# Mutating a nanobody against a bacterial SUF system Fe-S cluster assembly protein

The starting design is a nanobody that sets all three CDR loops against a largely loop-built surface of its target, a bacterial SUF system Fe-S cluster assembly protein.

Target sequence: MSLEKRPAGEESADRPSAADSPAPAERQGGTPPDAPAGGGSADDLKTRIVEALKSIHDPEIPVNIYDMGLVYGIDIDDGHVTVRMTLTSPACPVAQSLPLEVEMKIGAIEGVRSARVDVVWDPPWTPDRMSEEARLELGFF

Starting nanobody: QVQLQESGGGLVQPGGSLRLSCAASGTTFRLVYWGWYRQAPGKERELVASIFLDIPYGYAESVEGRFTISRDNVKNTLYLQMNSLKPEDTAMYYCRDERHGSWGQGTQVTVSS

Modelled complex:
């Protein structure tokens, strides 16, 4: 029955006898919280990062940068996030501001300890990288 | 509602050049996907070239190497540079917003033979 990880999570695997799991407010029949919210796995964090990326647009393109296929990779290491992305051309008017917007939005996500964007140009972006949703939105069947 | 207006057509001798323009108005957004079509008398309208963002796309085989599509995003204008013109390039040339299906009124290109 103990399918929980070592409480390490703990780190804590071992609970000291009193100080770390604060008793809830009181205990008479009360229900503590909660939920064992174990969240915080890299997969959960990656999902939240992807959702944030889907909220970001080039101001002149009515499709978010993730569905446009501009994000080539997301690396998460102990809450340190690196997003590799490209732009549709090096002369793109948002070449300076869009990566900063991405860093700011990703860095605001709970569980992210740092966020960095690496802008890459190889391979060059092509329309084949767009999701089906982006193709439909832009009329590119 | 986007309005498209072509210009730059005219009469030219074989081997000559023209540059067509298509101005988009009625919106502050630049068009992402648009292109040039042409229709010769008695024929169906055919795609000449399109551009997606800044990437030229879809050149007809008959114009490849002679025509160049381009755009100016500040002026919200699409261009077709037409070099080495031939009598078979004679047609009414139309601009089209590919995303929404809107057409311009057309500009006539006539290559004398």
């Amino acid at each position: 029955m103990s399918l929980e990880k070592r409480p390490a999570g703990e780190e804590s695997a071992d609970r000291p006898s009193a100080a770390d799991s604060p008793a809830p407010a009181e205990r008479q029949g009360g229900t503590p919280p909660d939920a064992p919210a174990g969240g915080g796995s890299a997969d959960d964090l990656k999902t939240r990062i992807v959702e944030a990326l889907k909220s970001i647009h080039d101001p002149e393109i009515p499709v978010n940068i993730y569905d446009m296929g501009l994000v080539y990779g997301i690396d998460i290491d102990d809450g340190h996030v690196t997003v590799r992305m490209t732009l549709t051309s090096p002369a793109c008017p948002v070449a300076q501001s869009l990566p900063l917007e991405v860093e700011m939005k990703i860095g605001a996500i709970e569980g992210v300890r740092s966020a960095r964007v690496d802008v890459v140009w190889d391979p060059p972006w092509t329309p084949d990288r767009m999701s089906e949703e982006a193709r439909l939105e832009l009329g590119f069947f | 509602q986007v309005q498209l207006q072509e210009s730059g057509g005219g009469l030219v001798q074989p081997g000559g050049s023209l540059r067509l323009s298509c101005a988009a108005s009625g919106t502050t957004f630049r068009l992402v996907y648009w292109g040039w079509y042409r229709q010769a008398p008695g024929k169906e309208r055919e795609l000449v070239a399109s551009i997606f963002l800044d990437i030229p796309y879809g050149y007809a085989e008959s114009v490849e190497g002679r025509f160049t599509i381009s755009r100016d995003n500040v002026k919200n204008t699409l261009y077709l540079q037409m070099n080495s013109l031939k009598p078979e390039d004679t047609a009414m040339y139309y601009c089209r917003d590919e995303r929404h299906g809107s057409w311009g009124q057309g500009t006539q290109v006539t290559v004398s033979s």

Nothing here is measured: structures and outcomes alike are computed predictions. Numbering runs sequentially along each chain, not by an antibody scheme, and residues belong to the binder unless marked as the target's.

In CDR2, F52, L53, I55 and Y57 cover a mostly hydrophobic patch that includes target I61, W125, L138 and F140. Y33 of CDR1 also meets target F140, while R30 and R99 form salt bridges with target E60 and E137, respectively. Each mutant is built on the template, the best design so far.

## L53K/Y57F/R99K

L53 touches target I61, T88 and W125, Y57 meets target F140, and R99 pairs with target E137. This variant has lower predicted affinity than the template, which stays. No reliable pose emerges; a charge at position 53 may suit its hydrophobic surroundings poorly.

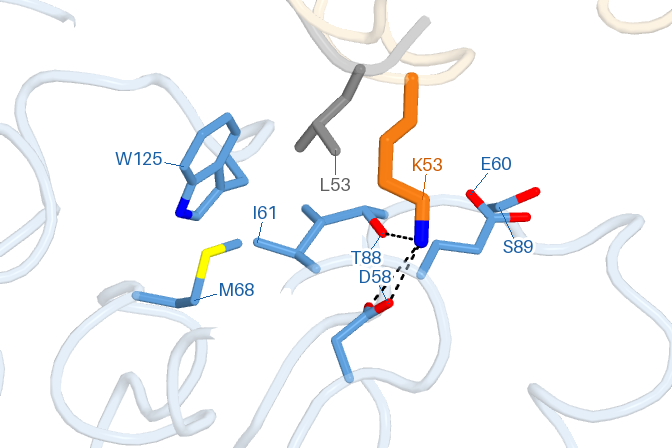
L53K near target I61, T88 and W125, with the old side chain gray, the new orange and target residues blue. Throughout, dashed lines are the polar contacts of just the one model drawn; the text follows the consensus of the predictions, so the two can differ.

## F29S/Y33N/P56N

Y33 lies against target G139 and F140; F29 and P56 make no lasting contact. After these mutations, predicted affinity is higher, and the mutant becomes the template. The binder shifts, and N33 hydrogen-bonds to the backbone of target L138 while still touching target F140. That bond may outweigh packing lost by R30 and F52, though its contribution is not isolated.

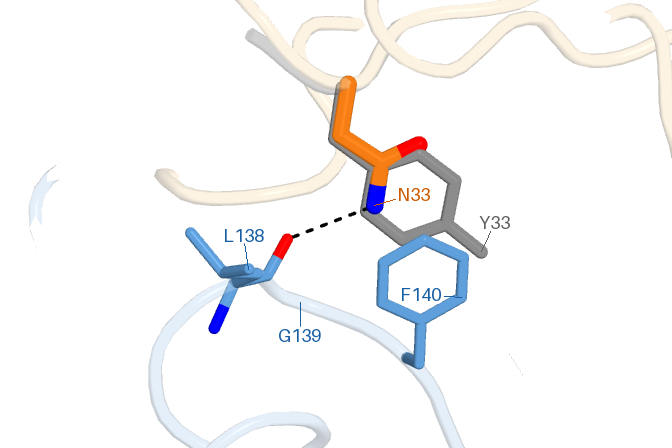
Y33N beside target L138, G139 and F140, with the old binder laid onto the new pose.

## V32I/L53V

V32 grazes target E60 and L138, while L53 contacts target E60, I61 and T88. The modelled interaction benefits, and both mutations are kept. In a shifted pose, I32 reaches target I61 and P62, V53 retains target I61, and D54 hydrogen-bonds to target S89. Enlarging one side chain while trimming the other may improve the fit.

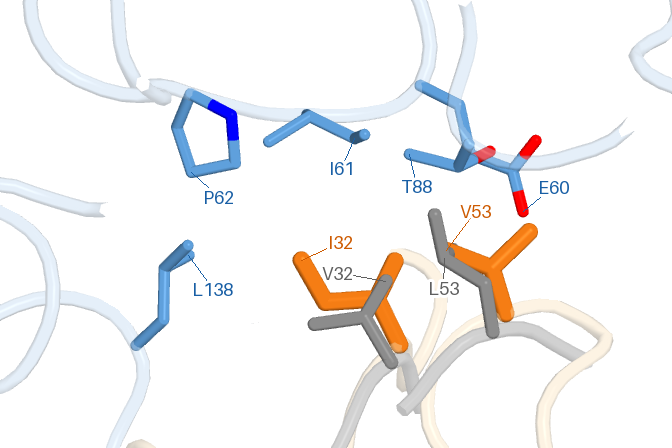
L53V and V32I around target E60, I61 and P62.

## N33I/D54L

N33 hydrogen-bonds to the backbone of target L138, and D54 to target S89. With this pair, the predicted hold loosens sharply. The binder cannot be placed reliably, plausibly because neither hydrocarbon side chain can make those bonds.

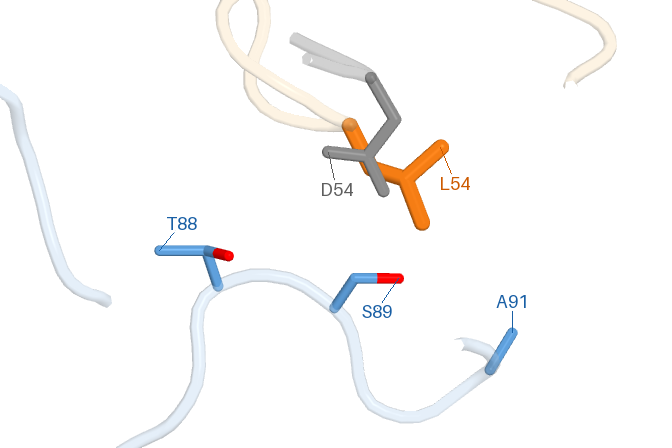
D54L near target T88, S89 and A91.

## F52L/D54V/R99Y

F52 sits among target M68, W125, L138 and F140; D54 bonds to target S89 and R99 to target E137. Predicted affinity falls far below the template's. No convincing pose results, perhaps because aromatic packing and polar contacts are disturbed together.

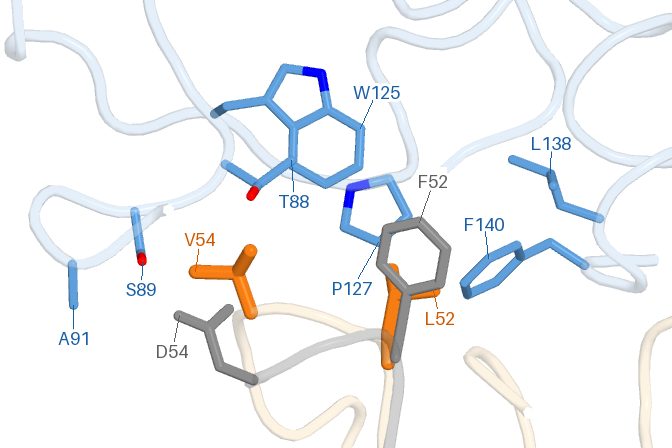
F52L and D54V near target S89, W125 and F140, with the variant laid onto the earlier pose.

## I55V/Y57H/R99K

I55 touches target W125, Y57 target F140, and R99 target P62, E137 and L138. After these mutations, computed affinity is much lower. V55 and H57 keep their partners, with V55 adding target T88, but K99 retains only target L138. Lysine preserves the charge yet may lack arginine's reach and hydrogen-bonding geometry.

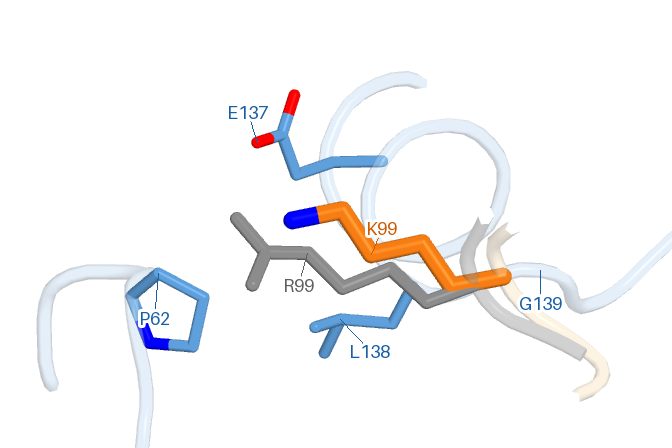
R99K near target P62, E137 and L138.

## G58E/E98K/G101N

Neither glycine has a steady partner, and E98 only brushes target L138 and G139. The predicted interaction benefits, making this the template. K98 skims target G139 and F141. As the pose moves, N56 gains target P127, while D54 loses its hydrogen bond and Y57 its packing. The mutated residues' own contacts do not explain the gain.

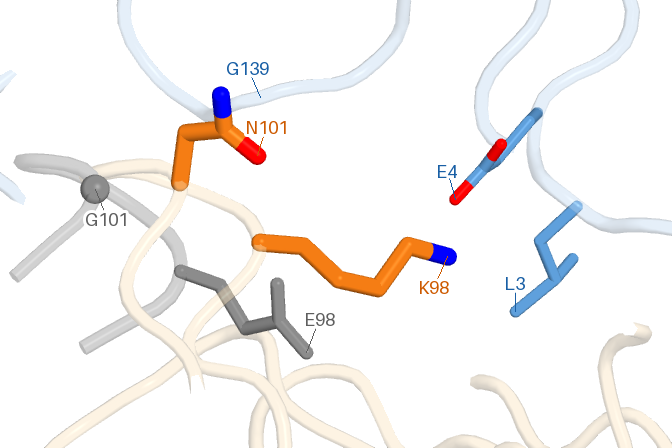
E98K and G101N with target L3, E4 and G139.

## V53L/R99N

V53 rests on target I61; R99 pairs with target E137 and touches target L138. With these mutations, the modelled hold loosens greatly. The pose shifts, L53 adds target T88, and N99 keeps a backbone hydrogen bond to target E137 but no salt bridge. Losing arginine may be costly, although restoring leucine could also contribute.

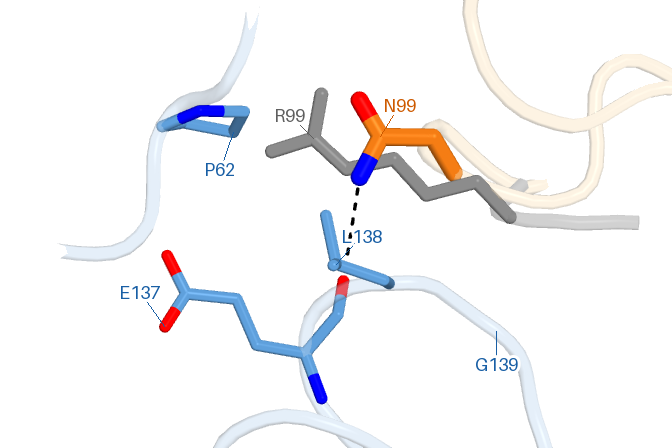
R99N beside target E137 and L138.

## F52S/I55L/R96I

F52 occupies the hydrophobic patch, I55 contacts target T88 and W125, and R96 has no steady partner. This variant's expected affinity is far below the template's. Its placement is uncertain; serine is probably too small and polar to replace the ring.

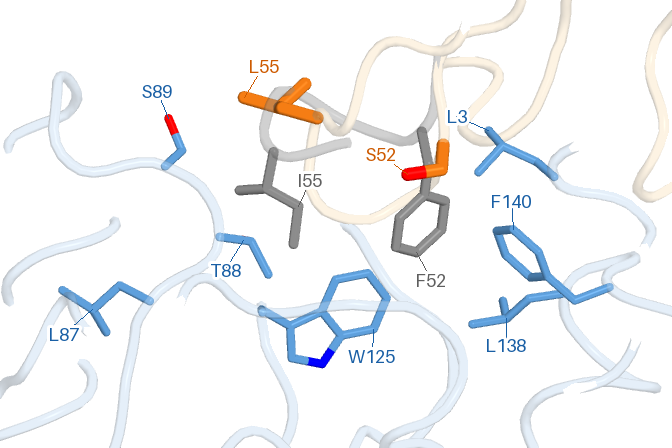
I55L and F52S near target T88, W125 and F140, with the variant laid onto the earlier pose.

## N56V/E58I

N56 lies against target W125 and P127, while E58 makes no lasting contact. After the two mutations, predicted affinity is much lower. Polar side chains may suit this stretch better, but without a dependable pose the cause remains open.

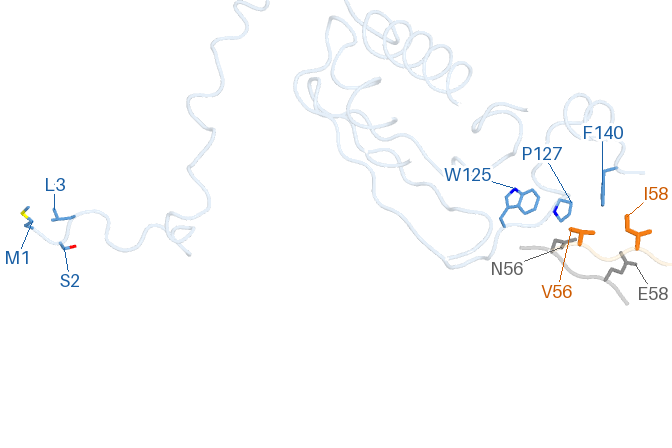
N56V and E58I with target W125, P127 and F140.

## I32M/K98M

In the current template, I32 only grazes target E60, P62 and L138, and K98 skims target G139 and F141. The computed interaction suffers badly. M32 packs against target E60, I61 and P62, but the binder shifts and F52 trades target M68 for target I61. The longer side chain may push the binder into a poorer position despite the added contact.

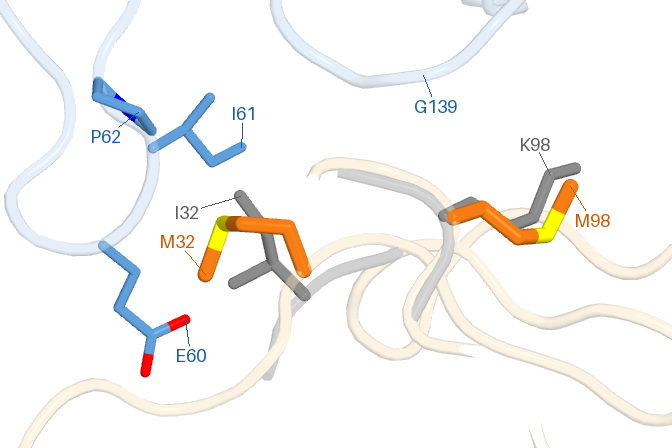
I32M and K98M near target I61, P62 and G139, with the old binder laid onto the new pose.

## F52S/I55H/K98F

F52 and I55 share target W125, while K98 lightly touches target G139 and F141. With these changes, the predicted hold loosens drastically. No clear pose remains, consistent with polar replacements disrupting the hydrophobic face of CDR2.

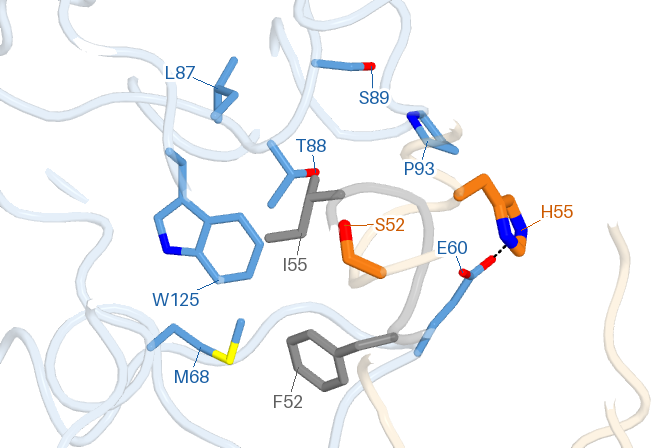
F52S and I55H near target M68, T88 and W125.

## V53D/R99L

V53 contacts target I61, and R99 engages target E137 and L138. Predicted affinity is far lower than the template's, with no trustworthy pose. Aspartate, like lysine earlier, may be unwelcome beside target I61, and leucine cannot supply arginine's polar bonds.

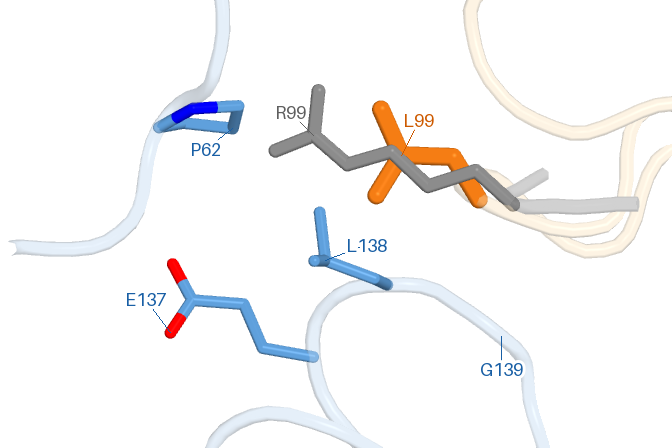
R99L near target P62, E137 and L138.

## D54N/N56V/R99Y

D54 brushes target T88 and S89, N56 meets target W125 and P127, and R99 pairs with target E137. After these mutations, modelled affinity is much lower. In the shifted pose, N54 has no steady partner, V56 keeps both neighbours, and Y99 lies against target P62, E137 and L138. Packing apparently fails to compensate for the lost polar bonds.

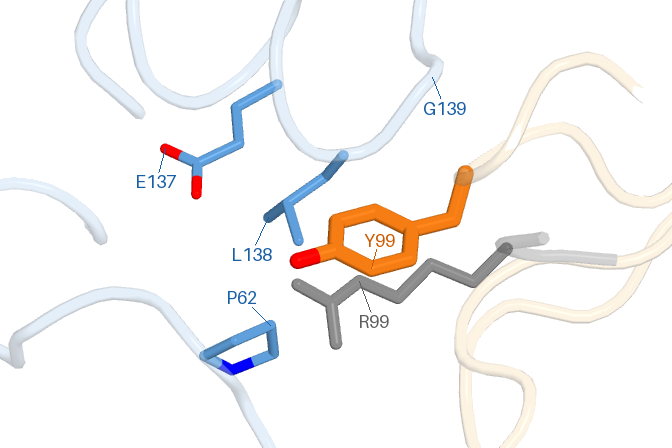
R99Y beside target P62, E137 and L138.

## F52I/R96N/R99G

F52 covers the hydrophobic patch and R99 engages target E137 and L138; R96 lacks lasting contact. The predicted interaction suffers severely. The binder finds no reliable position, probably because two large contacting side chains are replaced at once.

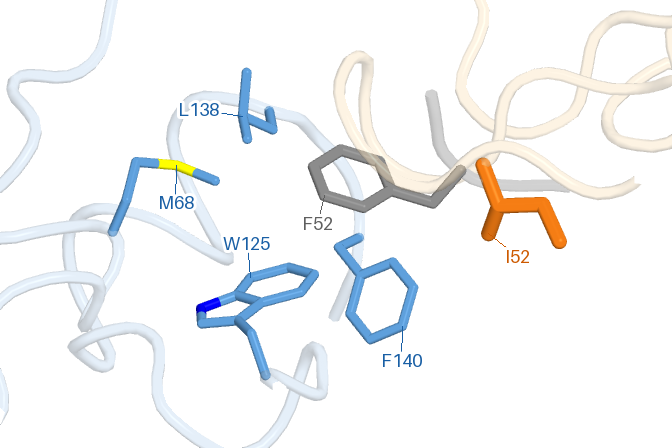
F52I among target M68, W125, L138 and F140.

## T28D/W34M

Neither CDR1 residue touches the target steadily. With this pair, the predicted hold tightens, and both mutations are kept. D28 and M34 also lack steady contacts, so the effect may be indirect. R30 gains a hydrogen bond to the backbone of target E60, while R99 loses both its hydrogen bond and its salt bridge to target E137.

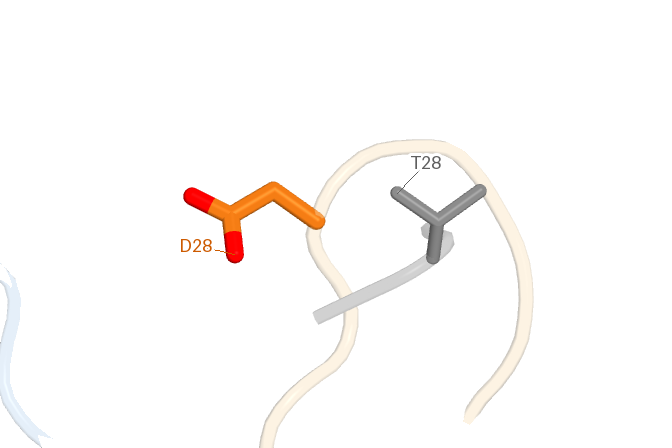
T28D, with the old binder laid onto the new pose and no target residue close enough to draw.

## What this target wants

The best design carries T28D/F29S/V32I/Y33N/W34M/L53V/P56N/G58E/E98K/G101N. It is predicted to bind far better than the start, with moderate confidence in its interface.

Final nanobody: QVQLQESGGGLVQPGGSLRLSCAASGTDSRLINMGWYRQAPGKERELVASIFVDINYEYAESVEGRFTISRDNVKNTLYLQMNSLKPEDTAMYYCRDKRHNSWGQGTQVTVSS

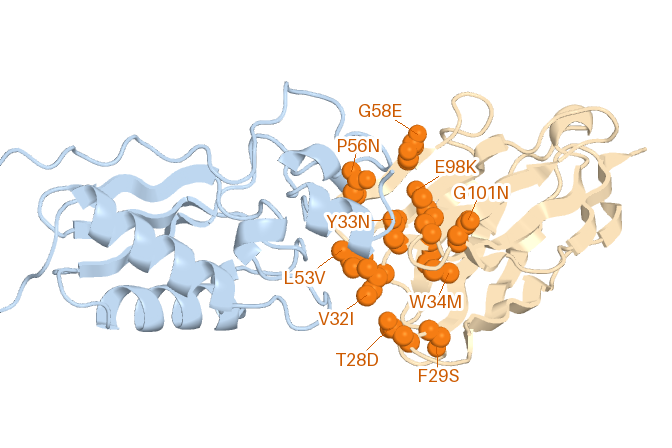
The final complex, with the target pale blue, the binder pale orange and side chains that differ from the start as orange spheres.

The predictions favor a hydrophobic CDR2 centre: aromatic F52 against target I61, M68, W125, L138 and F140, with aliphatic V53 and I55 covering target I61, T88 and W125. Around it they favor polar side chains. N33 bonds to the backbone of target L138, N56 rests on target W125 and P127, and R30 joins framework R71 and N73 in engaging target E60. Arginine is preferred at 99, although it ends up only packing against target L138, so its salt bridge cannot be the whole explanation.

The predictions disfavor charge at 53, loss of the ring at 52, aliphatic replacements at 33, 54 and 56, and every tested substitute for R99. Because all mutations come in groups, these single-position preferences remain inferences.